# Designing a minibinder against an Okeania methyltransferase small domain-containing protein

The target is a methyltransferase small domain-containing protein from Okeania, possibly a single domain of it.

Target sequence: MNFFFKSIVSQILQNDIAWRILYNTVVRASEFIKSERIILQEPNCKQVVNHKDEVLSISPDLIVKHGPFKGMKYPDQKSVGSALIPKIVGSYESELHQIIGQICNTDYSEIVDIGCAEGYYAVGLAMRIPTARVFVYDIKGQAIDLCRQMAQINNVADRVITGSFCDINTLKSIPFTKKALIISDCEGYEKQLFTQQDVSFLVNCDLLIEIHDFIDPSISSTLRKCFSDTHSINVIESISHVIKANCSYCYEELQDYGLLDRRRLLSEGRPTMMKWFYLKPSL

Starting binder sequence: GPTPEETEENVAIAEAGREFVLQYVPDFNQEDNRRYAEMYYAAATGTAEETEAGFRRFLEYLVYEKK

Folding the sequences together gives this model.
Amino acid sequence: MNFFFKSIVSQILQNDIAWRILYNTVVRASEFIKSERIILQEPNCKQVVNHKDEVLSISPDLIVKHGPFKGMKYPDQKSVGSALIPKIVGSYESELHQIIGQICNTDYSEIVDIGCAEGYYAVGLAMRIPTARVFVYDIKGQAIDLCRQMAQINNVADRVITGSFCDINTLKSIPFTKKALIISDCEGYEKQLFTQQDVSFLVNCDLLIEIHDFIDPSISSTLRKCFSDTHSINVIESISHVIKANCSYCYEELQDYGLLDRRRLLSEGRPTMMKWFYLKPSL
Amino acid sequence: GPTPEETEENVAIAEAGREFVLQYVPDFNQEDNRRYAEMYYAAATGTAEETEAGFRRFLEYLVYEKK
């Protein structure tokens, strides 16, 4: 540290006028940072979807019935970008359930959910990992409103910190005090997010990134270049709703639905085969 | 508690404060990062006054406590 910096700041701390000048300068700089983020916001975000009466027939109380977040309550029959029924049943992204179980057994200090939607992962992980502060980002204001309601009704609002847009500078500003997890579902923005700057600040983080190669075929190869020297990369491929329906007899809430109805109810609205990268530090 | 807009403003102040400090302490050691985390979380969960107090405490750490 510069010795002149220590001396100057010591004098500022002892003088109320000098303090006010310094702090107001910092506040002005913050307004510029905030202004830059508004300009950089992407217009492409998941839409809020209103769901129909089948949700209430499966779960009258809007409580998640199975999976890693069993017992989580939804405040409304709405979800963002995904059908609510798979989330309420607990079949949603069942491909990841073993990995989510490992995550829930890790004492993360910070979890960042980029593209949090209505807060399925953010709130679910906050409930399962009491040591974690969860930072949530979505550019859709209605998604953030639903996420806050979700956090309130599940009694984790004090640990769920909301924002709107997460660029690389936002991500770098989050203090990772022990062990951090980054979850990303950015609908194709993941390439831009992780290639804007050097990502060496992430070398000790776990990451779970949903990959949208159908939007930009270079996403997978670009992200492998960003992380292969610092992280092991485990690839999880999506399982079709046809296979999920054929294996859905463990869900007693679906007992009155035949196979064709189960295919429709358990659909997660994927346009194609998709995948996730689960990244853990290799060194 | 603070509105979402107030929280975003307060967090932006913590971020600007970090950028100011990084000109003179370019890499945080583990303790510097913990003390920055205290300032950040005061901004993320608190009022504008708590944000200012958090930044002041972080500078006091850097000047009077950090070796």

Every structure and binding effect described here is computed rather than measured.

## R56H

Problem: In helix 3, the binder's Arg56 lies against the target's Leu13 and Trp19 and hydrogen-bonds to the Leu13 backbone. What happens with histidine here?

Solution: R56H is predicted to be harmless, but with no gain the starting design stays. His56 loses the hydrogen bond yet still touches both residues, which suggests that the packing matters more than the bond.

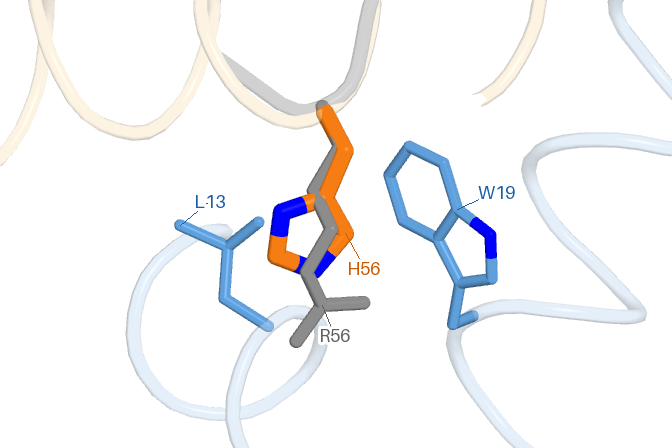
R56H beside the target's Leu13 and Trp19, with the old side chain gray, the new one orange and target residues blue. Here and below, any dashes link polar atoms that lie close in one sampled model; the text follows the consensus of the predictions, so the two can differ.

## E9L

Problem: Glu9, in the binder's helix 1, forms a salt bridge with the target's Lys34. How does an uncharged leucine compare?

Solution: The swap is predicted to be harmless and is not kept. Leu9 rests against the target's Ser30, Glu31 and Lys34, so broader packing may make up for the missing charge pair.

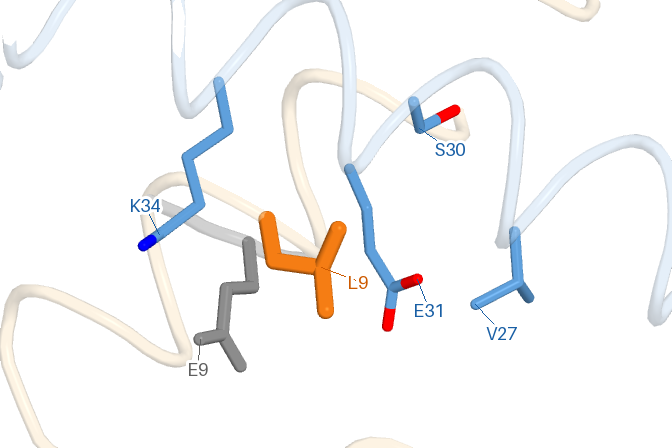
E9L with the target's Val27, Ser30, Glu31 and Lys34.

## I13L and Y41R

Problem: The binder's Ile13 (helix 1) touches the target's Tyr23, Val27 and Ser30. Its Tyr41 (helix 2) hydrogen-bonds to the target's Glu110 and contacts Arg133, Phe135 and Pro175. What do I13L and Y41R do together?

Solution: The pair is predicted to be harmful and is dropped. The binder shifts, Leu13 trades the target's Tyr23 for Val26, and Arg41 finds no stable partner. Losing the tyrosine's contacts is a plausible cause, but this variant cannot separate the two mutations.

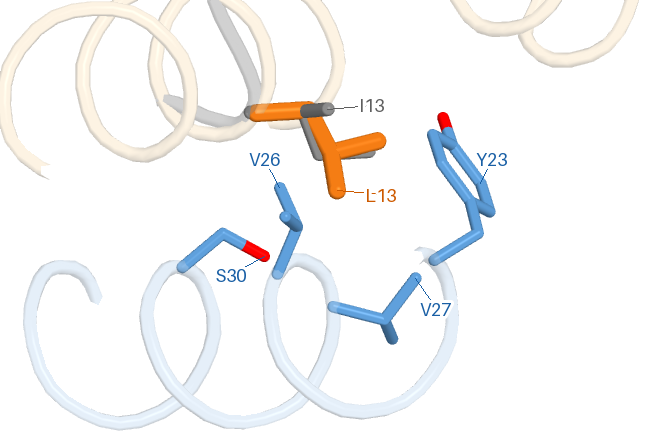
I13L with the target's Tyr23, Val26, Val27 and Ser30.

## A16V

Problem: Ala16, in the binder's helix 1, sits against the target's Ala29 and Ser30. Is there room for valine?

Solution: A16V is predicted to be harmless, and alanine stays. Val16 also reaches the target's Val26, but the binder's Ile13 loses touch with Ser30 and its Phe20 with Leu22. The extra bulk seems to redistribute the packing without improving it.

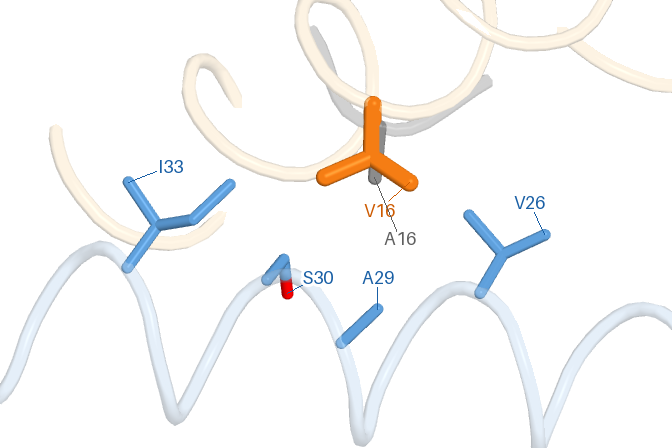
A16V with the target's Val26, Ala29, Ser30 and Ile33.

## E52Y

Problem: The binder's Glu52, in helix 3, contacts and hydrogen-bonds with the target's Trp19 and Tyr23, the latter through a backbone bond. It also forms a salt bridge with Arg20. How does tyrosine fare here?

Solution: Tyrosine is predicted to be harmful, so Glu52 remains. Tyr52 still touches both rings and bonds to Trp19, but the pose moves, and the salt bridge and the bond to Tyr23 disappear. A negative charge near Arg20 probably helps hold this helix in place.

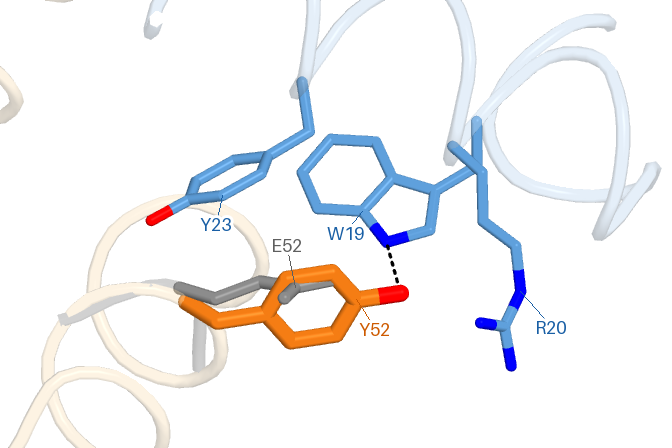
E52Y with the target's Trp19, Arg20 and Tyr23.

## Y40H

Problem: Tyr40, in the binder's helix 2, lies against the target's Phe135, Ile174 and Pro175. What follows from a change to histidine?

Solution: This mutation is predicted to be harmful and is set aside. His40 makes no lasting contact, and the binder shifts. The smaller, more polar ring probably covers a nonpolar surface less well.

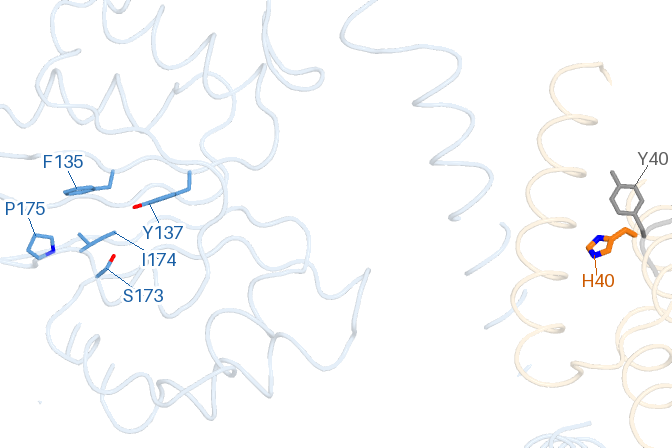
Y40H with the target's Phe135, Tyr137, Ser173, Ile174 and Pro175.

## T51D

Problem: The binder's Thr51, in helix 3, only grazes the target's Tyr23. What does aspartate do here?

Solution: T51D is predicted to be harmful, and threonine stays. Asp51 grazes Tyr23 just as lightly, so the local contacts do not explain the result. The pose does move, and the binder's Glu15 loses its salt bridge with the target's Arg37.

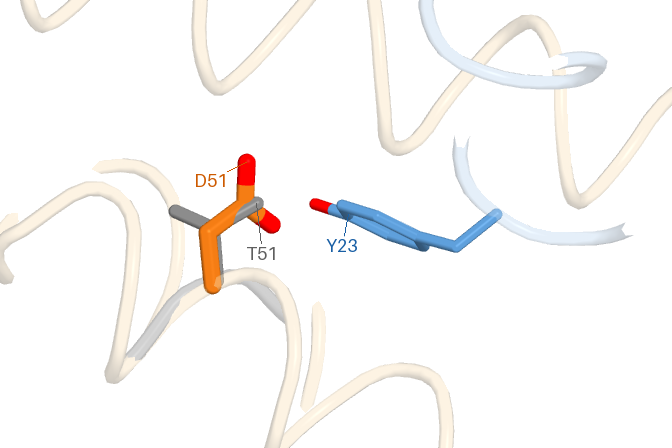
T51D beside the target's Tyr23.

## L62Y

Problem: Leu62, in the binder's helix 3, touches the target's Met1. What does a larger tyrosine change?

Solution: The variant is predicted to be harmless but is not adopted. Tyr62 lies against the target's Phe5 and Lys6, hydrogen-bonds to Asn2 and makes a backbone hydrogen bond with Lys6. As the pose shifts, helix 1 loses contacts with the target's Arg148, Ser164 and Ser173, which may cancel these gains.

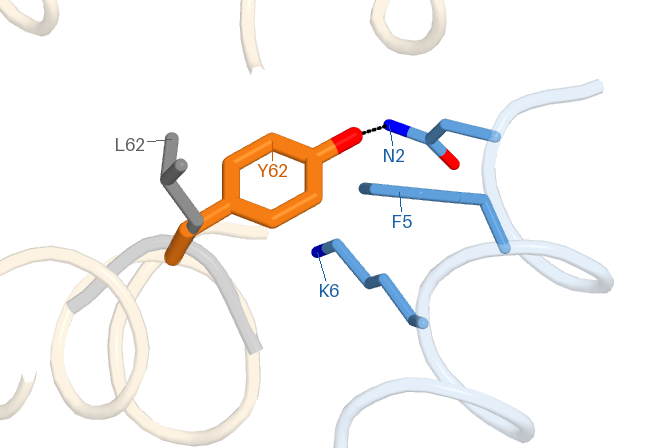
L62Y with the target's Asn2, Phe5 and Lys6.

## E9Q

Problem: The binder's Glu9 still pairs with the target's Lys34. What if glutamine removes its charge while keeping its shape?

Solution: Glutamine is predicted to be harmless, leaving the best design so far unchanged. Gln9 hydrogen-bonds to the target's Ser30 and Lys34. Taken with E9L, this suggests that the salt bridge is replaceable.

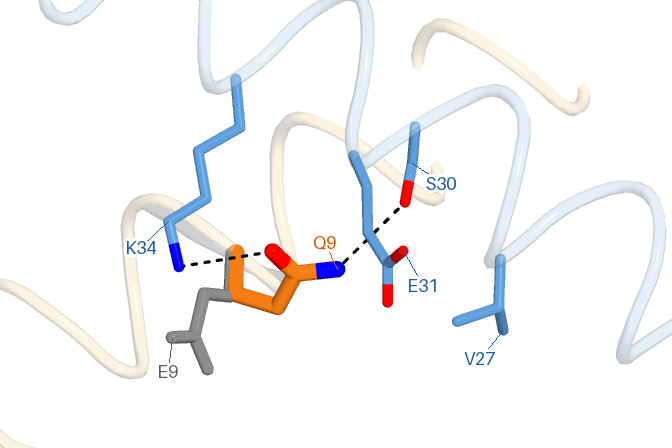
E9Q with the target's Val27, Ser30, Glu31 and Lys34.

## E52I

Problem: The binder's Glu52 engages the target's Trp19, Arg20 and Tyr23. How does nonpolar isoleucine compare?

Solution: E52I is predicted to be harmful and is discarded. Ile52 still touches both rings, but its hydrogen bonds and salt bridge are gone, and the binder moves. Both replacements at this position keep the packing and lose the charge, which points to the pairing with Arg20 as important.

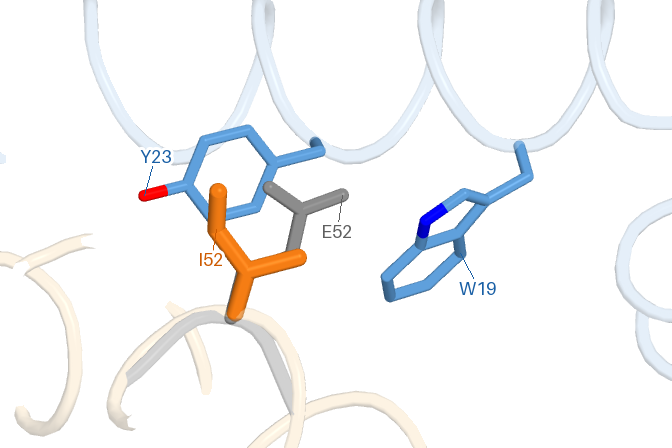
E52I with the target's Trp19 and Tyr23.

## F20W

Problem: Phe20, in the binder's helix 1, rests on the target's Phe5 and Leu22. What happens with the larger ring of tryptophan?

Solution: F20W is predicted to be helpful, and this variant becomes the best design so far. Trp20 keeps both partners and adds the target's Val9 and Val26, probably filling this hydrophobic patch more completely. The pose shifts too, bringing the binder's Val25 against Phe5 and its Phe55 against Leu22, while the Glu9 salt bridge is lost.

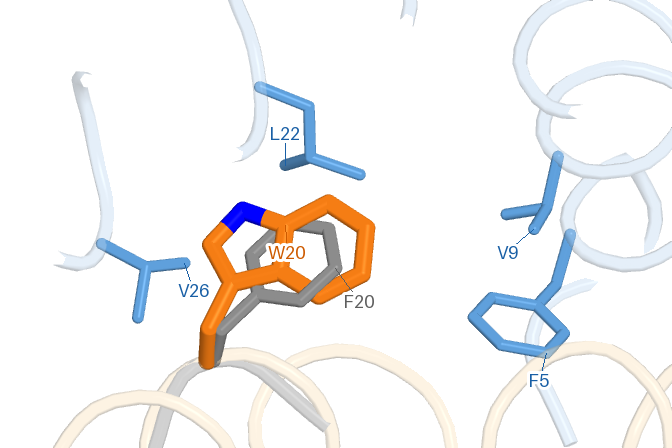
F20W with the target's Phe5, Val9, Leu22 and Val26.

## Y40K

Problem: In the design carrying Trp20, the binder's Tyr40 now touches the target's Pro271. How does lysine fare in this setting?

Solution: Lysine is predicted to be harmful, so Tyr40 stays. Lys40 holds no stable contact, and the pose changes. As with histidine, the likely cost is the loss of a broad aromatic face suited to nonpolar partners such as proline.

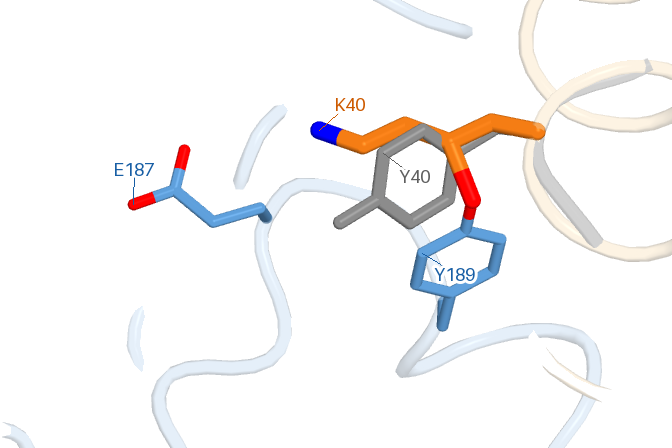
Y40K with the target's Glu187 and Tyr189.

## I13V and N33E

Problem: In the best design so far, the binder's Ile13 touches the target's Tyr23, Val27 and Ser30, while its Asn33, in helix 2, has no regular partner. What do I13V and N33E do together?

Solution: Together they are predicted to be helpful, and both are carried forward. Val13 keeps the same partners, and Glu33 hydrogen-bonds to the target's Ser240. With a shift in pose, the binder's Gln30 reaches the target's Ser238 and Met273, and its Leu22 meets Val242. Helix 2 may be better seated, but neither mutation can be credited alone.

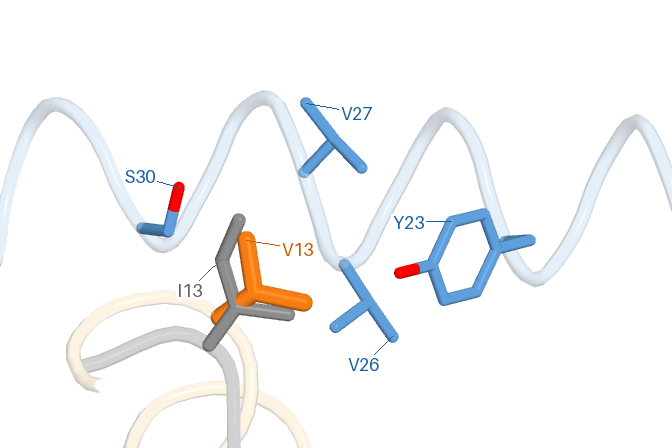
I13V with the target's Tyr23, Val26, Val27 and Ser30.

## A37S

Problem: Ala37, in the binder's helix 2, only brushes the target's Thr272 and Met273. What does adding a hydroxyl group do?

Solution: A37S is predicted to be helpful and is kept. Ser37 touches the same residues just as lightly, so its own contacts do not explain the gain. The effect may be indirect: the binder's Tyr40 now reaches the target's Phe214, its Val63 meets Lys6, and its Tyr24 regains a backbone hydrogen bond with Asn2.

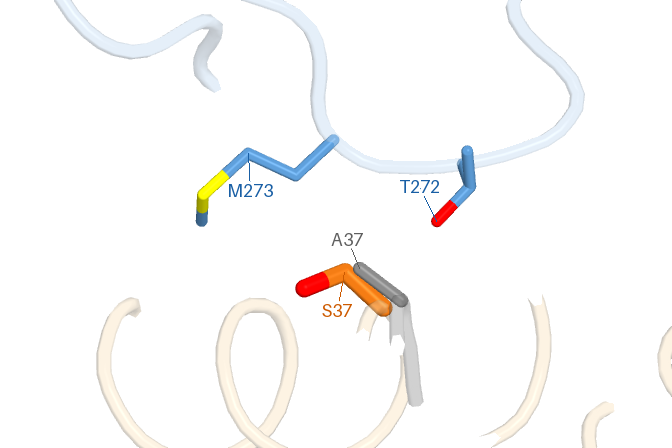
A37S with the target's Thr272 and Met273.

## The resulting design

The best design overall carries I13V, F20W, N33E and A37S. It is predicted to be a large improvement on the start, with a confidently modelled interface.

Final binder sequence: GPTPEETEENVAVAEAGREWVLQYVPDFNQEDERRYSEMYYAAATGTAEETEAGFRRFLEYLVYEKK

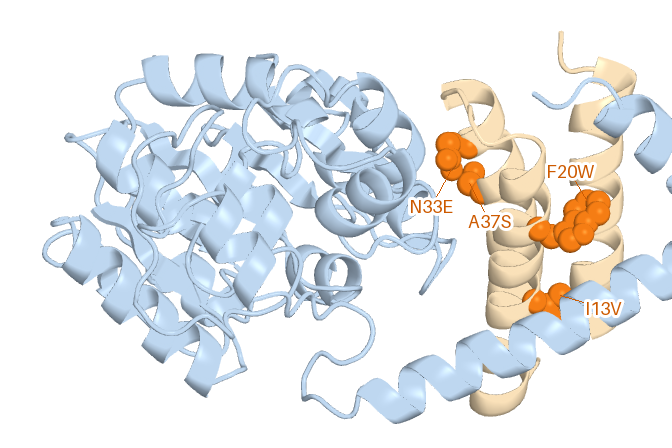
The final complex, with the target pale blue, the binder pale orange and the mutated side chains as orange spheres.

## What this target wants from a binder

The predictions favor nonpolar coverage of the target's N-terminal helices. On the binder, that means a large aromatic at position 20, reaching Phe5, Val9, Leu22 and Val26, supported by Val13 and Ala16. The binder's Phe55, Leu59 and Val63, which were never varied, extend this surface toward the target's Leu13, Trp19 and Tyr23. Beside it, position 52 favors glutamate, paired with the target's Arg20.

Along helix 2, the predictions favor tyrosine at position 40, against the target's Phe214, Pro271 and Thr272, and a small serine at 37. The binder's Gln30, Glu33 and Arg34 supply polar links to the target's Glu237, Ser238 and Ser240, though Glu33 was tested only with Val13.

Binder positions 9, 16, 56 and 62 tolerate the replacements tried in the starting design, without predicted gain. The predictions argue against tyrosine or isoleucine at 52, histidine or lysine at 40, aspartate at 51, and the combination of Leu13 with Arg41.